# Editing a minibinder against a Mesonia transcriptional regulator

The starting design is an 83-residue minibinder modelled against a transcriptional regulator from Mesonia. Its first helix and first strand lie along the target helix carrying S61, N65 and L68. Its second strand and the acidic loop beyond it reach target D47, Y75 and R82 to R84.

Target sequence, possibly one domain of the protein: MVSCSEEKKNLVERLGIQFERELNITPLAARILALLILTPSEGLTFDEITQITGASKSSISTNVNLLLQLKTIDYFTKPGDRKRYFKVTSNYLEINLNENLLKVNRELEIIDSIDQFNRKYEDNQSEKRKIRQLYQEYLRSQQENLKETIKKISKI

Starting binder: SSPVELFERQAAELGLDADEIELLKEVLAKYGVDPADVFLRDEDGKIEIINIGDDDDEEFDRRLEQAQRQFARELAARRAARQ

Co-folded model of the target and the binder:
Amino acid sequence: MVSCSEEKKNLVERLGIQFERELNITPLAARILALLILTPSEGLTFDEITQITGASKSSISTNVNLLLQLKTIDYFTKPGDRKRYFKVTSNYLEINLNENLLKVNRELEIIDSIDQFNRKYEDNQSEKRKIRQLYQEYLRSQQENLKETIKKISKI
Amino acid sequence: SSPVELFERQAAELGLDADEIELLKEVLAKYGVDPADVFLRDEDGKIEIINIGDDDDEEFDRRLEQAQRQFARELAARRAARQ
């Protein structure tokens, strides 16, 4: 059985590989993001990231700047401490869910308009109508799930 | 993307035009500030240049503050001259 520390290291590596692929970022940027995800809410300073990764300061600066620009991470300061503590953006998942909800709403609006046009002009028997109807049911289900999930997150 | 390209994109997203971005790069270069070591943020309608590099480099922080003051002054002068 692997230890908790070994399990964390394995997860950092797996997350890093996935982020590199999904965000199309460097291996170092992906590793930094994975480290910050698995770090307590206190975050990591620039020097701590440098020590943990073993990368040069210039490489850390470039990749932290990239992650800041992608809005996947942010930083904060503490009273009496001029160090910057980097962490994963706290509301990133809620922002992403809201974007998905807007996308679903726009798709539903378009498909409902197609339905209204087709009913008006008697396109009731097409196989495309049946497929659109199934897709509308899917979109409405996703809309409900997104609304409920966003609501639950907002209560935390 | 190179560090300079990331910096230029960041500056453009904050509403700087090409001439203003070149001014910012010139001011940073004057004070020996590498664009890779800073992050640009809109703070109350002003562009703030944030040190994201070495936490213990007080001399760098002093140079950055000087660059920020000069850029703010020169940016305001250029924008006033456009009227």

All structures and effects on binding are computed, not measured, and may be mistaken. Each round edits the reference, meaning the best binder so far.

## Round 1: N51->Q

Binder N51, on the second strand, rests against target R84 and shares a backbone hydrogen bond with it. Lengthening it to glutamine is computed to be neutral, and the reference stays. The variant cannot be placed reliably, so its contacts offer no explanation.

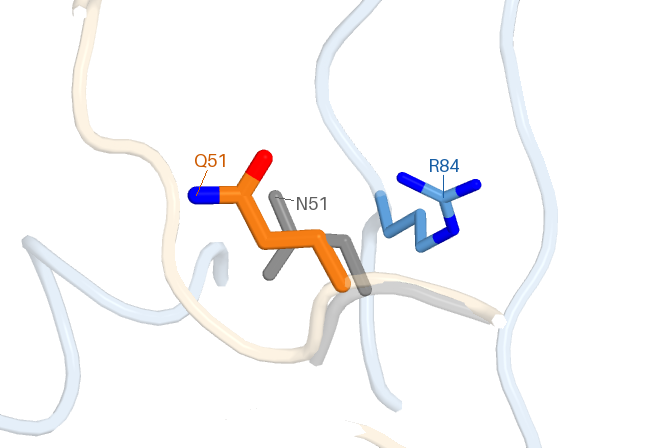
N51->Q beside target R84, with the old side chain in gray, the new one in orange and the target in blue. Dashes in these pictures mark polar contacts in a single prediction; the discussion ignores those that don't recur across predictions.

## Round 2: A36->V + F39->N

Binder loop residue A36 grazes target S61, T62 and N65, while F39, on the binder's first strand, leans on target L68. The paired edit is expected to reduce affinity and is dropped. No dependable pose emerges. Trading an aromatic ring for an amide may sacrifice hydrophobic contact, but this round alone cannot separate the edits.

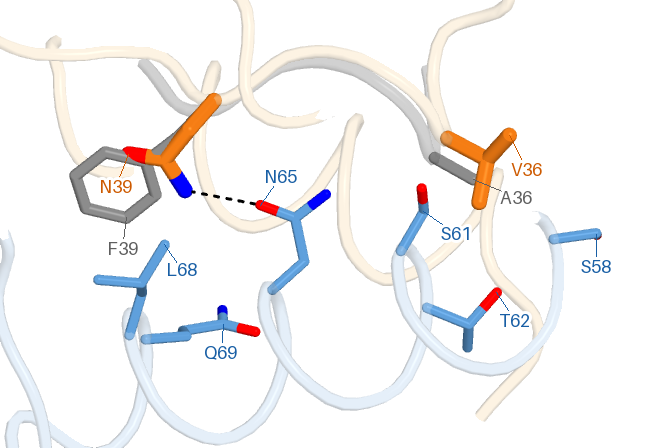
A36->V + F39->N with target S58, S61, T62, N65, L68 and Q69.

## Round 3: A36->V

The valine edit now comes alone, replacing the alanine that skims target S61, T62 and N65. Predicted affinity is about unchanged, and the edit is not kept. V36 meets target S61 and makes a backbone hydrogen bond with N65, while binder Q10 loses its bond to that asparagine, perhaps an even trade. This points to F39->N as the likely liability in round 2.

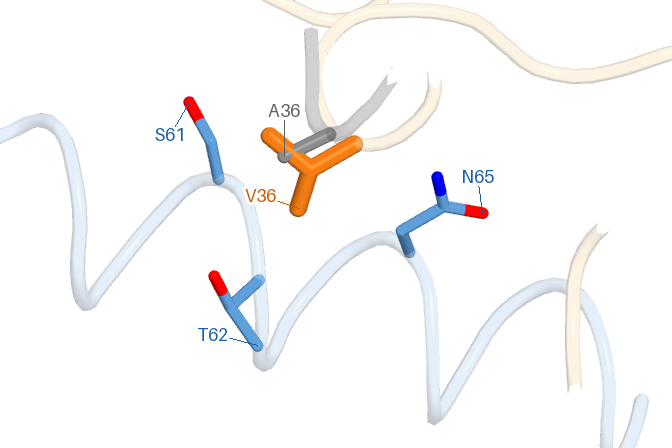
A36->V near target S61, T62 and N65.

## Round 4: I52->F

Binder I52, just past the second strand, sits against target N65 and L68. Phenylalanine here is computed to be unfavorable, so isoleucine remains. The resulting pose is uncertain, but the larger, rigid ring may fit poorly where a branched aliphatic chain is accommodated.

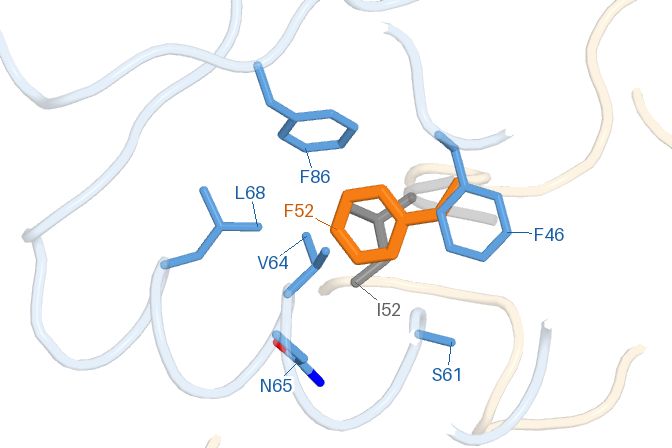
I52->F among target F46, S61, V64, N65, L68 and F86.

## Round 5: V38->D

On the first strand, binder V38 has a backbone hydrogen bond with target N65. Aspartate is expected to reduce affinity and is discarded. No trustworthy pose is available. Since a backbone bond needs no particular side chain, the cost may come from putting a charged, poor strand former in place of valine.

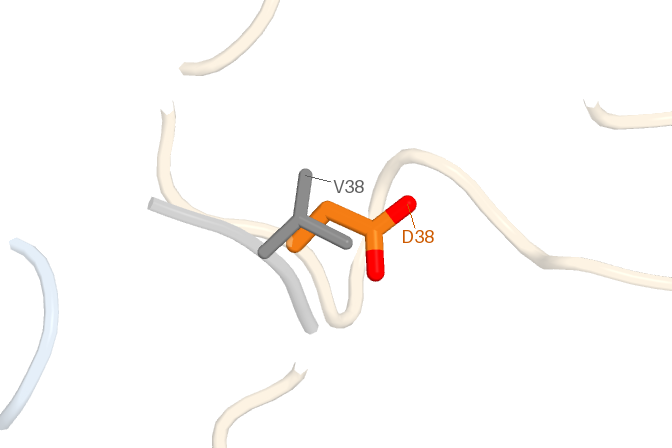
V38->D, with no target residue close enough to be drawn.

## Round 6: D37->F

Binder D37, also on the first strand, hydrogen-bonds to target S61. The change to phenylalanine is computed to be favorable and gives the new reference. The ring lies against target K57 and S61, and binder I52, D54 and D55 gain close contact with target F86, K57 and T45, respectively. A broad nonpolar face probably suits the hydrocarbon stem of the lysine and may help seat the acidic loop.

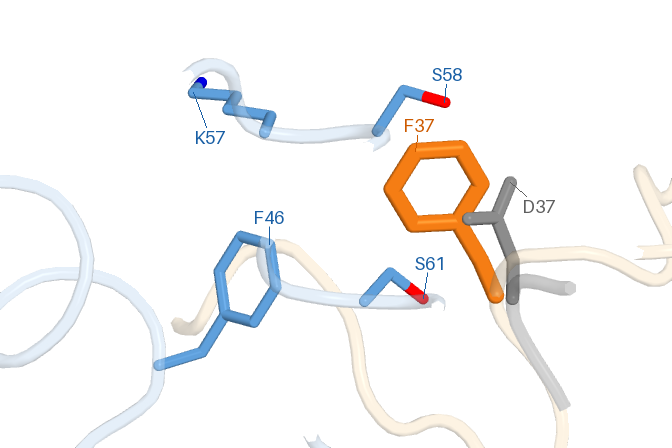
D37->F with target F46, K57, S58 and S61.

## Round 7: F37->L

Leucine replaces the binder ring that covers target K57 and S61. Reduced affinity is expected, so F37 stays. L37 only brushes target S61, and binder D54 and D55 lose contacts with target K57 and T45. Hydrophobicity alone seems insufficient without the ring's reach or flat shape.

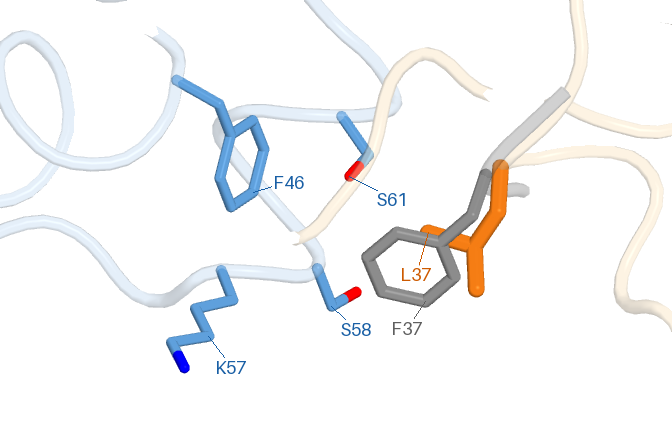
F37->L with target F46, K57, S58 and S61.

## Round 8: A36->G

In the reference, binder A36 forms a backbone hydrogen bond with target S61. Removing its methyl group makes little computed difference, and the reference holds. G36 bonds through the backbone to both S61 and N65 of the target, but the acidic loop loses contacts with target T45, F46 and K57, possibly cancelling the gain.

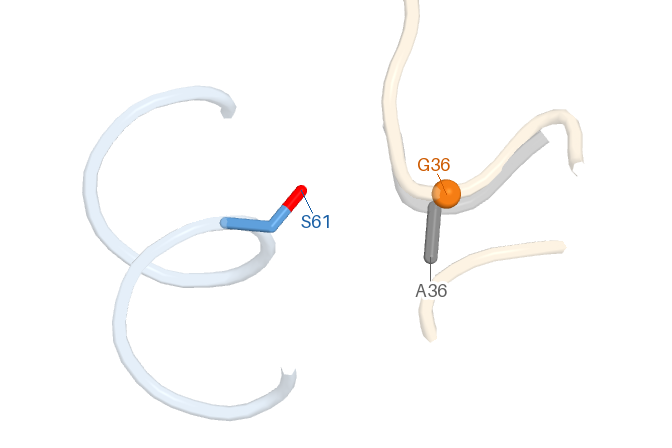
A36->G beside target S61.

## Round 9: Q10->N

Binder Q10, in the first helix, hydrogen-bonds to target N65. The shorter asparagine is expected to enhance affinity and is carried forward. N10 settles against target Q69 instead. The compact amide may let the two helices fit together more comfortably, although the contact change alone does not establish why.

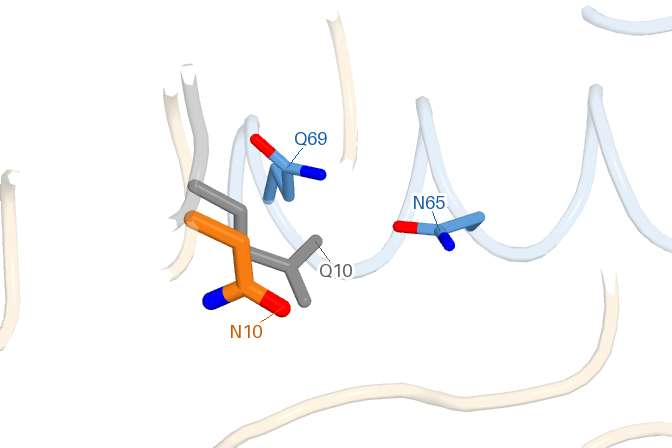
Q10->N with target N65 and Q69.

## Round 10: F39->W + D55->L

Binder F39 touches target L68 and Q69. Binder D55, in the acidic loop, contacts target T45, D47 and K83, and hydrogen-bonds to T45 and the backbone of F46 and D47, despite the latter's like charge. Together the edits are computed to be strongly unfavorable, and neither is kept. The pose is unresolved. Leucine cannot supply aspartate's side-chain hydrogen bonds, and tryptophan may be too bulky, so either could be responsible.

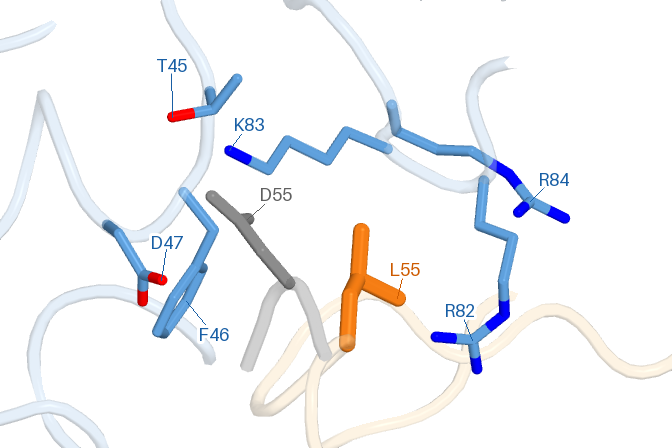
D55->L with target T45, F46, D47, R82, K83 and R84.

## Round 11: F37->D

This edit restores the original aspartate where binder F37 meets target K57 and S61. A large reduction in affinity is expected, and phenylalanine is retained. D37 scarcely reaches target S61, and the acidic loop gives up contacts with target T45, D47 and K57. As in rounds 6 and 7, the ring appears to support the loop's placement.

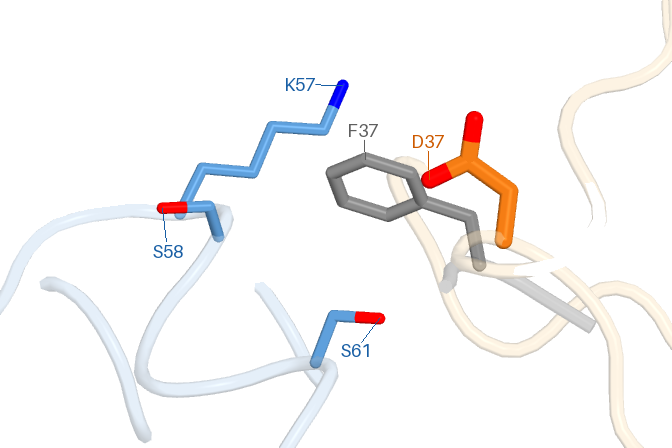
F37->D near target K57, S58 and S61.

## Round 12: N51->Q

Glutamine is tried again on the updated reference, where binder N51 still has its contact and backbone bond with target R84. This time it is computed to be unfavorable and is set aside. Q51 keeps only the backbone bond, binder I52 moves from target F86 toward F46 and V64, and binder D55 loses its bond to target T45. The contrast with round 1 suggests that the effect depends on the surrounding interface.

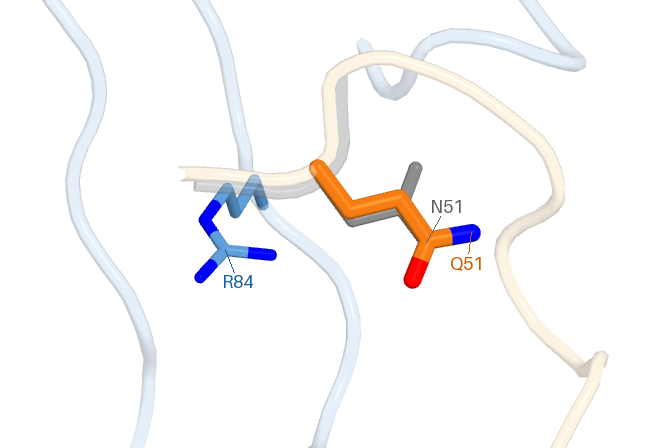
N51->Q next to target R84.

## Round 13: L6->D

Binder L6, in the first helix, nestles against target T62 and L66 and has a backbone hydrogen bond with Q69. Aspartate is expected to reduce affinity sharply, so leucine stays. D6 makes only glancing contact with target T62 and Q69. A short, charged side chain is probably a poor partner for the nonpolar surface of target L66.

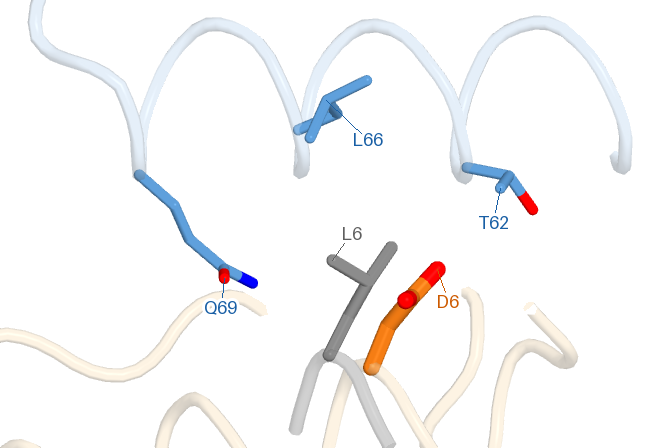
L6->D with target T62, L66 and Q69.

## Round 14: F7->S

Binder F7, in the same helix, has no persistent contact with the target. Serine is computed to be unfavorable and is not adopted. It makes no lasting contact either, so the interface does not explain the result. The ring may instead support the binder's own fold.

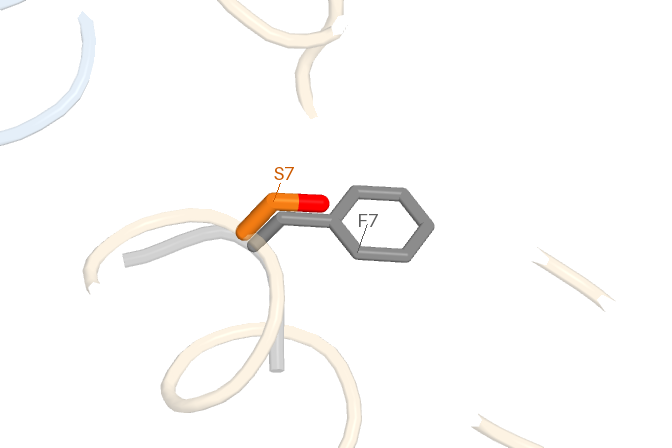
F7->S, with no target residue near enough to be shown.

## Round 15: N51->I

Isoleucine replaces binder N51, which lies against target R84 and shares a backbone bond with it. The computed effect is neutral, leaving the reference in place. I51 only skims that arginine, and the acidic loop loses interactions with target K57 and T45. New contacts may compensate: binder I50 meets target R84, and binder I52 meets target F46 and V64.

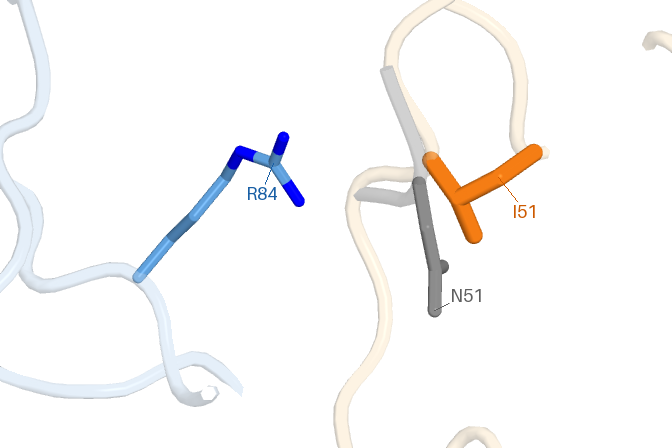
N51->I beside target R84.

## Round 16: P35->E + A36->G

In the loop before the first strand, binder P35 has no stable target contact, and A36 has a backbone bond with target S61. The pair is expected to enhance affinity, and both edits enter the reference. E35 lies against target K57 and S58, while G36 keeps the backbone bond. The binder shifts: its P3 reaches target S59 and its L6 gains target T26 and N63. Meanwhile, binder F37 leaves target S61, and binder L6 and V38 lose their backbone bonds to the target.

Glutamate may suit the nearby lysine, and replacing proline and alanine may free the loop to move. Glycine alone is neutral on an earlier reference, but glutamate is never tried alone, so the gain belongs to the pair.

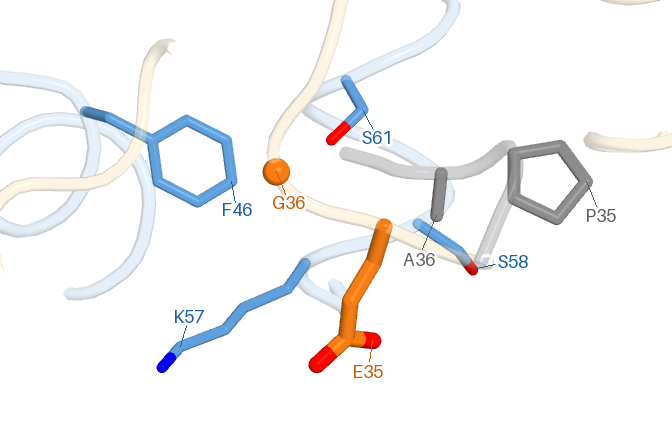
P35->E + A36->G with target F46, K57, S58 and S61, the old binder laid onto the new pose.

## The resulting design

The best design carries Q10->N + P35->E + A36->G + D37->F. It is computed to be far more favorable than the start, and its interface is predicted with confidence.

Final binder: SSPVELFERNAAELGLDADEIELLKEVLAKYGVDEGFVFLRDEDGKIEIINIGDDDDEEFDRRLEQAQRQFARELAARRAARQ

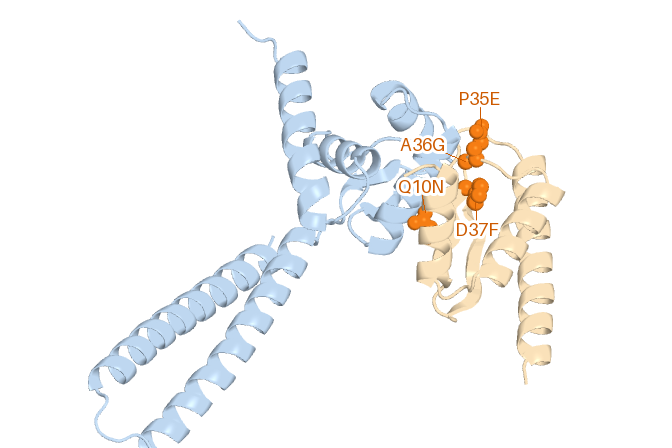
The final complex, with the target pale blue, the binder pale orange and side chains that differ from the start as orange spheres.

## What this target wants from a binder

Along the binder's first helix, the predictions favor leucine at position 6, covering target T26, T62, N63 and L66, and a short amide at 10. They also favor glutamate at binder position 35 paired with glycine at 36, beside target K57 to S61. Phenylalanine is preferred to leucine or aspartate at binder position 37, although those comparisons precede the shift in pose, after which the ring is no longer a main contact.

In the final model, hydrophobic binder residues V38 and L40 cover target L68, and binder I52 meets target F46 and F86. The binder's acidic loop supplies polar contacts, with D54 now bonding to target T45 and the adjacent backbone, and D56 forming a salt bridge with target R82. Neither replacement of binder N51 offers a predicted gain.

The predictions disfavor aspartate at binder positions 6, 37 and 38, phenylalanine at 52, and serine at 7, even though that position lies outside the interface. Changes to binder F39 and D55 also look risky, though the evidence comes from paired edits.